The binder covered a surface built mostly from β-strands, with loops along their edges, on a YwqK family toxin-antitoxin system antitoxin from Nocardia, or possibly one domain of it. All structures and changes in binding described here came from computation, not experiment.

The target sequence was: MKRIDLAVDAVSYADDQRLEHDGEPFTGEVVEQVGGQLVSQQFYVDGIAHGPEREWWADGGRKAEGEMRHGMPVGVHRFWHRNGQLAEEREFDDAGRMIRRRKWDENGDPVEIAAGRRARRGI

The helical, 91-residue minibinder started as: MKKKKLNKKDLKKIKKKIDNIFEYFRLNNDEIDPYTAGRKFIQLRHILRQYDDKNVKEILDVVEDFLSSERDEEELKEAMKKIDKIYKKMK

Modelled complex:
Amino acid sequence: MKRIDLAVDAVSYADDQRLEHDGEPFTGEVVEQVGGQLVSQQFYVDGIAHGPEREWWADGGRKAEGEMRHGMPVGVHRFWHRNGQLAEEREFDDAGRMIRRRKWDENGDPVEIAAGRRARRGI
Amino acid sequence: MKKKKLNKKDLKKIKKKIDNIFEYFRLNNDEIDPYTAGRKFIQLRHILRQYDDKNVKEILDVVEDFLSSERDEEELKEAMKKIDKIYKKMK
């Protein structure tokens, strides 16, 4: 399987939004690094996201994990706080529709999912 | 890696990618998943990181801010609003 490292490789997107490398739809792994630390990883088949997706914090801790199928999220996608506690789970059906979402704070306590009000109150 | 200067051909491709992202959000307005938005912004970062251009840098800053945030629906809407303003200046 081919691997593209965006520190040294270039990509583009075709009119149909397929990822291209060297003028062709790309099949393989795409990674991004900052200071030698891996910060994102995705997989493509014929330029369409397909397979695992991962993100890391700059210190190397896991940040996000999930899976794509034919350009859509499937299964359970997870996010972690910088301290390593699970922060969020999002469950997707086979059509890529989010059917469940749960959040936790840095102490592992459940957090109610509410539209933006906490951020706007200033405390 | 040495960043390249933005030419008209590549500017069109960047605008097309941004157009695609806006169209996705328009077509899925009440069902937008912030996780899917995050992945689309990562894909935008894939192309934007290649260029040394003022407007591209501004969009990249918005993208990085969103990707480092909680990625909630308000963060997404704010990011899209900022990108739209910059996009309209790009000629």

Every edit was to the binder, and each variant was built on and compared with the baseline, the best design up to that point.

With P34→A, L67→I and R71→Q together, the modelled interaction got weaker. R71, in a binder loop, had formed a salt bridge with target E55, which neutral glutamine could not keep. P34 in helix 2 and L67 in helix 3 also gave up faint contacts, so no single edit could be blamed.

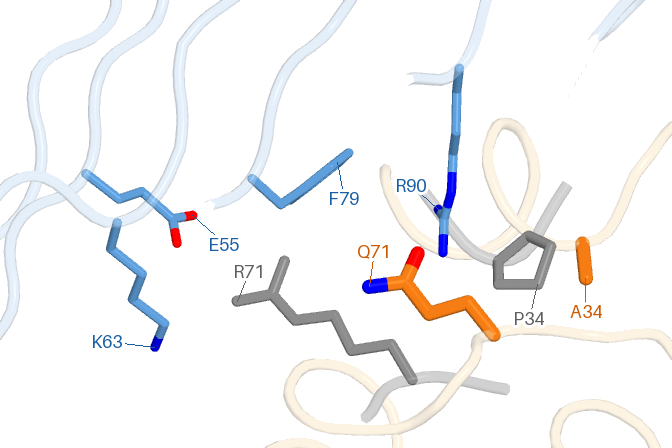
R71→Q and P34→A near target E55, K63, F79 and R90, with old side chains gray, new ones orange and target residues blue. Here and below, any dashes link polar atoms that lie close in one sampled model; the text counts only contacts that most of the models share.

Combining M1→L, D30→E and K77→E strengthened the modelled interaction. At the binder's N-terminus, methionine had touched only target A7, whereas leucine made a backbone hydrogen bond with it and lay along V8, D9 and A10. Previously without steady partners, loop position 30 now hydrogen-bonded through backbone to target R120, and position 77 in helix 4 met target R121. The pose also shifted, and the credit could not be divided. All three edits entered the baseline.

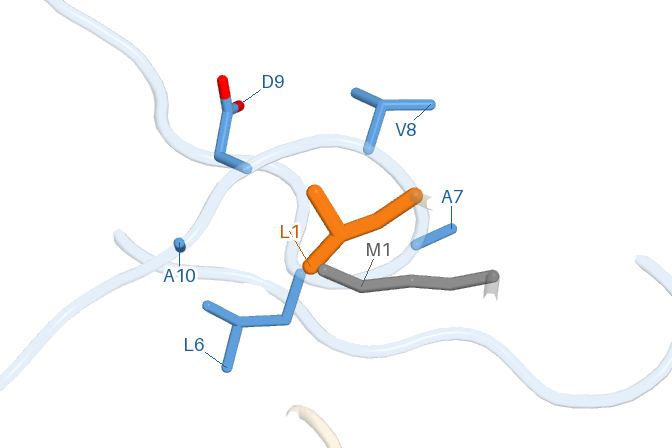
M1→L beside target residues L6 through A10.

Q43→M and H46→Y, both in helix 2, made the modelled interaction much weaker. Methionine stayed against target Y13 but lost glutamine's hydrogen bond to target Y44. Tyrosine traded histidine's hydrogen bond to Y13 and contact with E32 for contacts with V30 and Q42, all on the target. This variant alone could not say which edit was responsible.

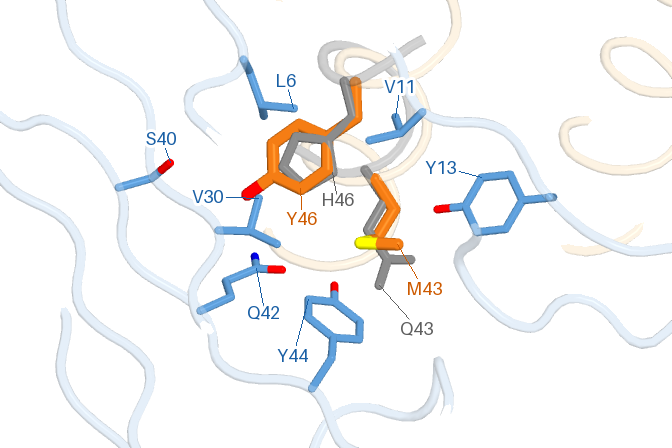
H46→Y and Q43→M among target L6, Y13, V30, Q42 and Y44.

R26→E, in helix 1, gave a weaker modelled interaction. Arginine had only grazed target I123, while glutamate reached R120 and the backbone of R121 near the target's C-terminus. Elsewhere, binder K17 lost its contact with target Y13, so the new contacts may have come at the expense of the main interface.

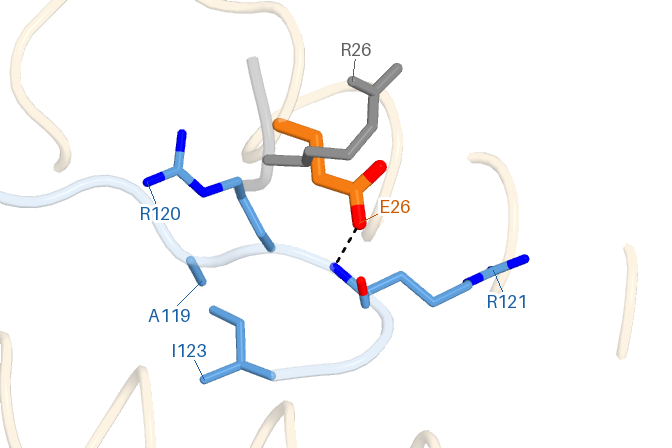
R26→E near target R120, R121 and I123.

The modelled interaction weakened with E73→K in helix 4. Glutamate had formed a salt bridge with target R120, and lysine found no steady partner. A positive charge probably suited this arginine-rich stretch poorly.

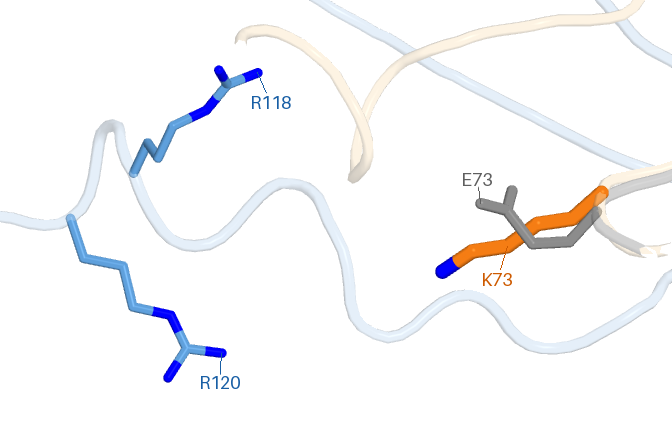
E73→K with target R118 and R120.

H46→Y on its own made the modelled interaction stronger. Histidine had touched target L6 and E32 and hydrogen-bonded to Y13. Tyrosine kept the first two, extended to target L19, V30 and Y44, and hydrogen-bonded to Q42. Its larger ring probably filled this partly hydrophobic patch better while still offering a polar hydroxyl. The edit joined the baseline, and the result pointed to Q43→M as the likely problem in the earlier pair.

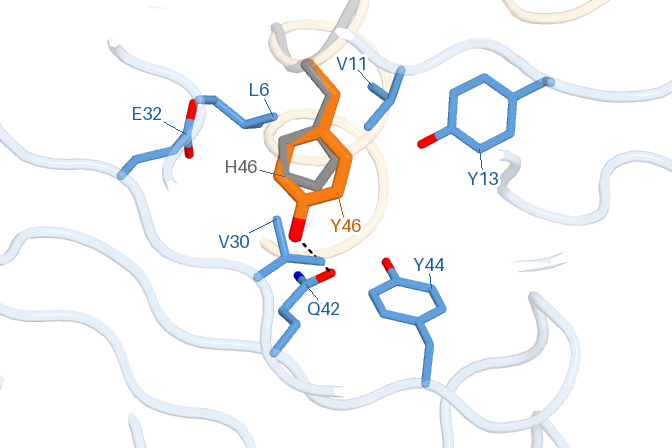
H46→Y surrounded by target L6, V30, E32, Q42 and Y44.

N29→Q with Y35→T yielded a stronger modelled interaction. Loop position 29 had no steady target contact before or after. In helix 2, Y35 had hydrogen-bonded to target E53 and lain against E65, G66 and H77, whereas threonine touched only H77 and hydrogen-bonded to it. A small polar residue may have let the helix sit more comfortably, although neither edit was tested alone. Both were carried forward.

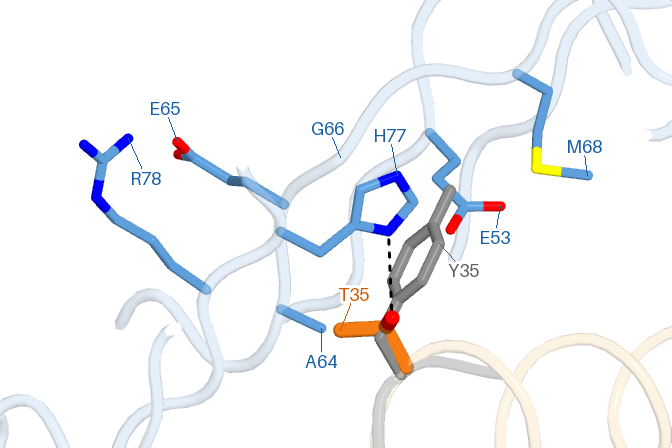
Y35→T near target E53, E65, G66 and H77.

After P34→D and Q50→D, the modelled interaction was far weaker. Proline had rested against target F79 and E88. Aspartate gained salt bridges with target R90 and R101, but left F79 and brought a negative charge close to E88. Further along helix 2, the shorter D50 lost glutamine's contact with target A10 and its hydrogen bond to the V11 backbone. The pose shifted, and the new salt bridges evidently did not compensate.

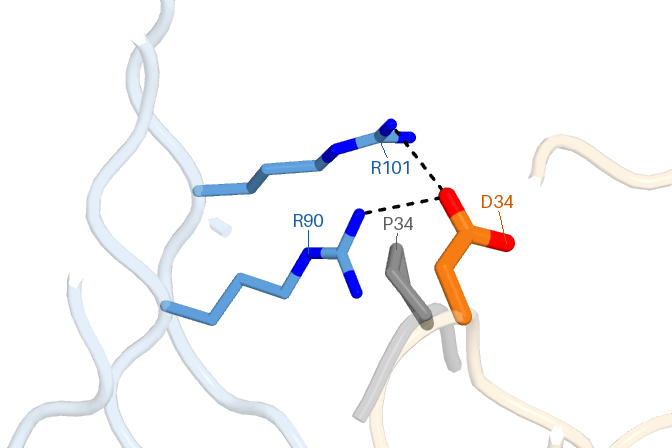
P34→D with target R90 and R101, the old binder laid onto the new pose.

Q43→H sharply weakened the modelled interaction. Histidine kept glutamine's hydrogen bonds to target Y13, Q42 and Y44, so the local contacts did not explain the drop. Binder K16 did lose its hold on target D15, hinting that the ring disturbed the fit further away.

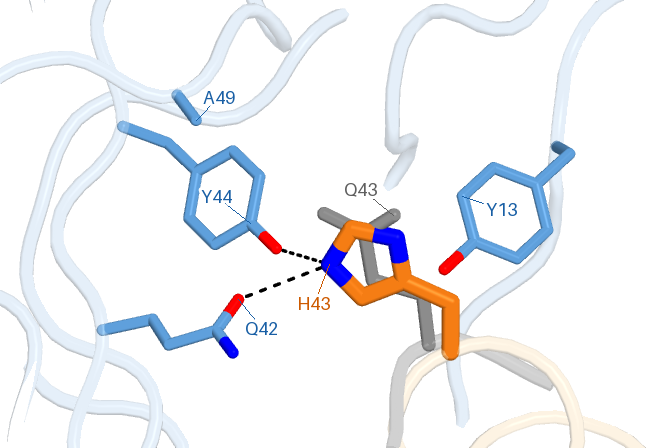
Q43→H beside target Y13, Q42 and Y44.

A much weaker modelled interaction followed Y46→N and E70→F. Asparagine gave up tyrosine's broad coverage of the strands and reached only target V11 and the L6 backbone. Loop residue E70 had hydrogen-bonded to target H81, while phenylalanine met target V34 in a different overall pose. Losing the tyrosine was a plausible cause, but that edit was not isolated.

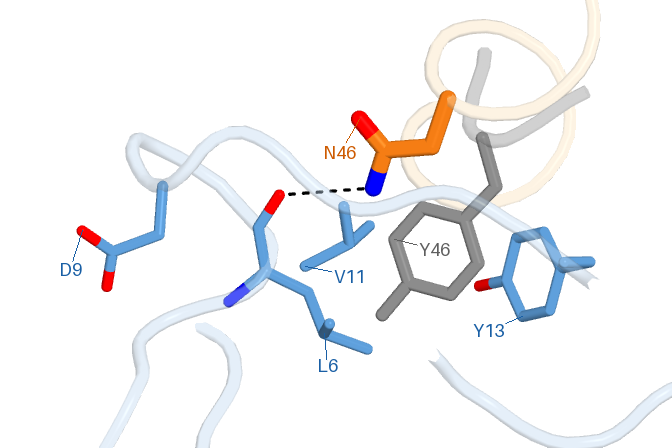
Y46→N near target L6, D9, V11 and Y13, the old binder laid onto the new pose.

I42→N, in helix 2, left the modelled interaction far weaker. Isoleucine had nestled against target S40 and E55. Asparagine hydrogen-bonded to E55, but the pose shifted and binder P34 left target F79 and E88. Despite its polar neighbours, this position seemed to need nonpolar bulk more than a hydrogen bond.

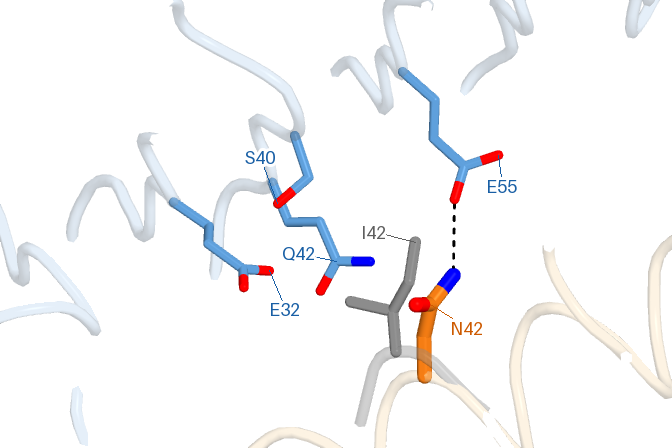
I42→N among target E32, S40, Q42 and E55.

With L1→I, D33→E and E70→L, the modelled interaction weakened greatly. Isoleucine touched target A7 but lost the backbone hydrogen bond and the contacts with V8 and A10. Loop position 33 moved from target R90 to F92, and position 70 exchanged its hydrogen bond with target H81 for contacts with A87 and R90. The pose shifted too, leaving each edit's share unclear.

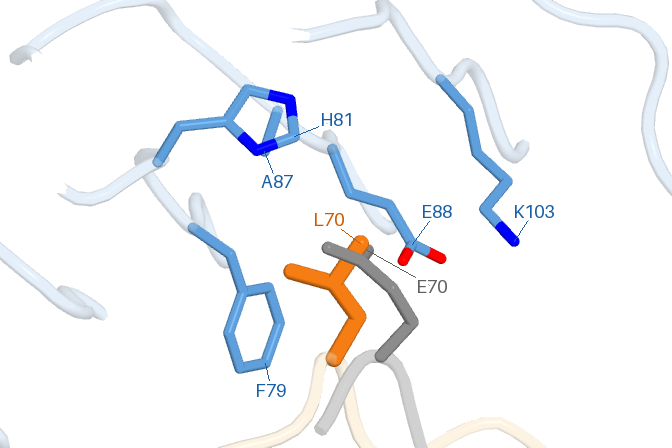
E70→L near target F79, H81, A87 and E88, the old binder laid onto the new pose.

T35→F and I47→V also made the modelled interaction much weaker. Phenylalanine touched target H77, F79 and R90 but could not supply threonine's hydrogen bond to H77. The shorter valine in helix 2 kept target Y13 and lost V11. Either change could have mattered, though the result fitted a preference for a small polar residue at 35.

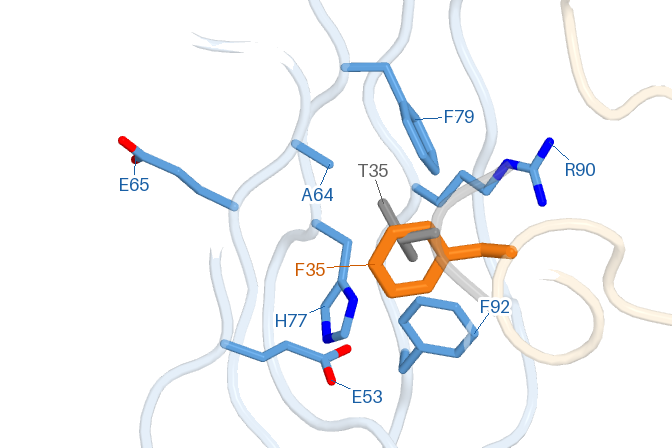
T35→F near target H77, F79 and R90.

E30→W, I32→S and R39→M left the modelled interaction about the same. In helix 2, methionine lost arginine's salt bridge with target E53, but still lay against E53 and M68 and added Q42 and A49. The two loop positions had made only faint contacts; now tryptophan met target R121 and I123, and serine hydrogen-bonded through backbone to R90. The salt bridge may have been dispensable, or gains may have masked its loss. The baseline stayed unchanged.

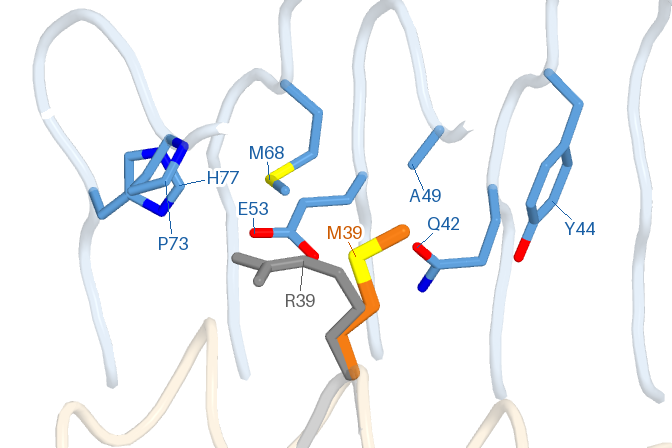
R39→M among target Q42, A49, E53 and M68.

R71→Q alone produced a far weaker modelled interaction. Arginine had formed a salt bridge with target E55 and leaned against F79, while glutamine held no steady contact and the pose shifted. The long, charged side chain appeared to anchor this loop, even with the target's positive K63 nearby.

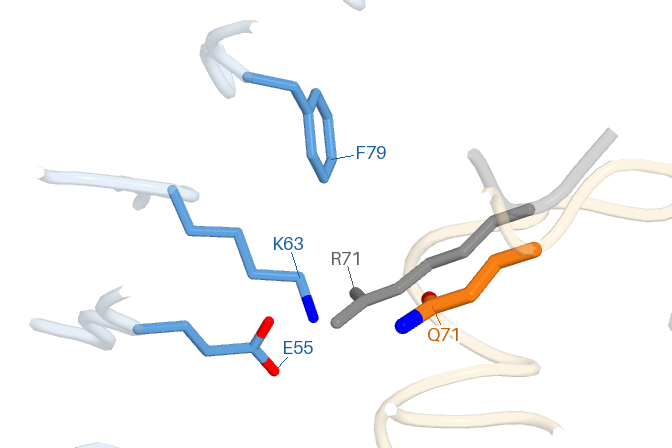
R71→Q with target E55, K63 and F79.

Reverting with E30→D made little difference to the modelled interaction. Glutamate had only brushed target R90, R101 and R117, while aspartate touched R117 and hydrogen-bonded to the R118 backbone. Either acid seemed acceptable, and the baseline kept glutamate.

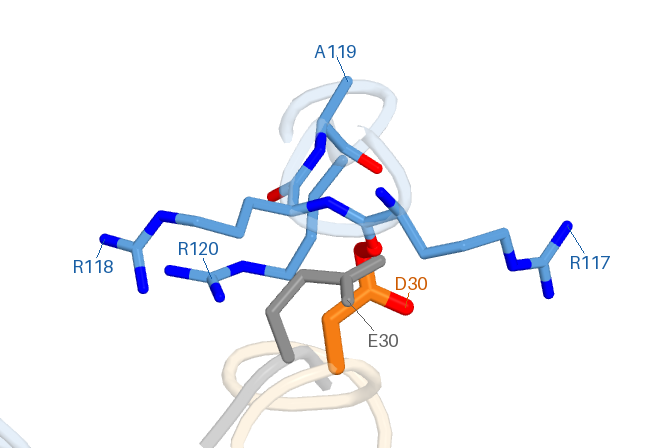
E30→D beside target residues R117 through R120.

The modelled interaction was essentially unchanged by the reversion L1→M. Methionine kept the backbone hydrogen bond with target A7 and the contacts with V8 and A10, and added D9. That bond therefore did not require leucine, which nevertheless stayed in the baseline.

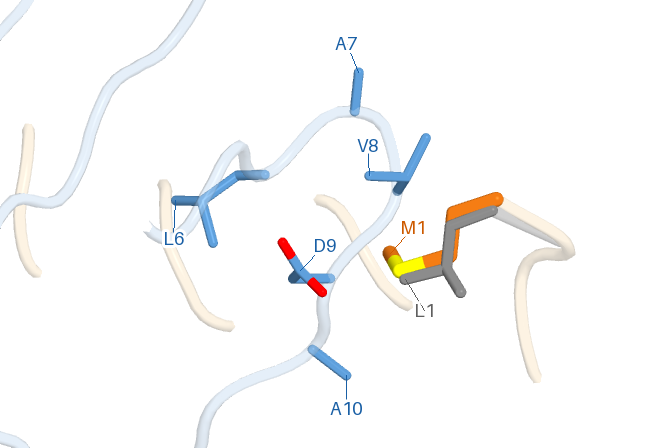
L1→M along target residues L6 through A10.

N20→T, in helix 1, weakened the modelled interaction. Both residues touched target Q17, so that contact offered no explanation. The effect may have been indirect, since binder Q43 lost its hydrogen bond to target Q42 and binder I47 left target V11.

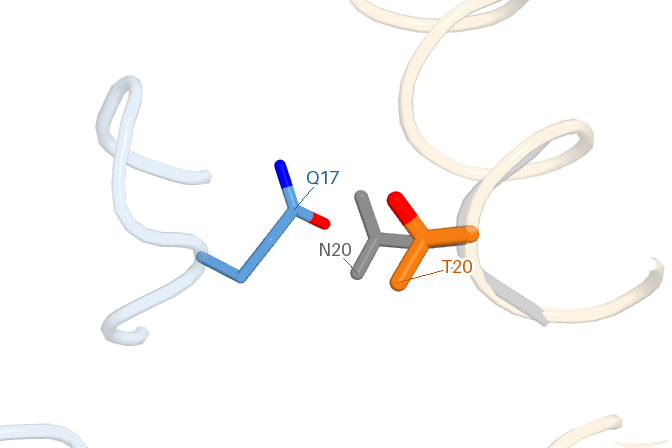
N20→T next to target Q17.

The best design overall carried M1→L, N29→Q, D30→E, Y35→T, H46→Y and K77→E. Its modelled interaction was far stronger than the starting design's, and its interface was predicted with confidence.

Its sequence was: LKKKKLNKKDLKKIKKKIDNIFEYFRLNQEEIDPTTAGRKFIQLRYILRQYDDKNVKEILDVVEDFLSSERDEEELEEAMKKIDKIYKKMK

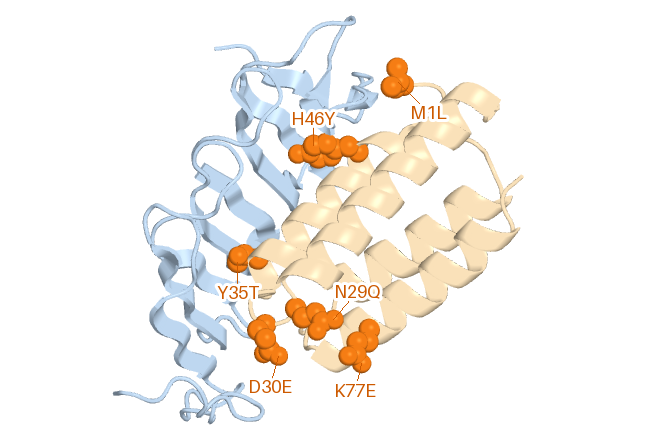
The whole final complex, with the target pale blue, the binder pale orange and the side chains that differ from the start as orange spheres.

Against this target, the predictions favor an interface carried by binder helix 2. Single edits best support a large aromatic residue with a hydroxyl at 46, tyrosine over target L6, L19, V30 and Y44; a nonpolar isoleucine at 42 against target S40 and E55; and glutamine at 43 beside target Y13, Q42 and Y44. Outside that helix, they favor arginine at 71 paired with target E55, asparagine at 20, arginine over glutamate at 26 and glutamate over lysine at 73.

Combined edits give more tentative support to proline at 34, a small polar residue at 35 facing target H77, isoleucine at 47, glutamine at 50 and glutamate at 70. Binder R45 and R49 formed salt bridges with target E32 but were never varied. Position 1 tolerated leucine or methionine, and position 30 either acid.

The predictions argue against putting a polar residue at 42, replacing the glutamine at 43 or removing the charge at 71. They also warn against trading an established fit for new polar contacts, since several variants gained hydrogen bonds or salt bridges and still had a weaker modelled interaction.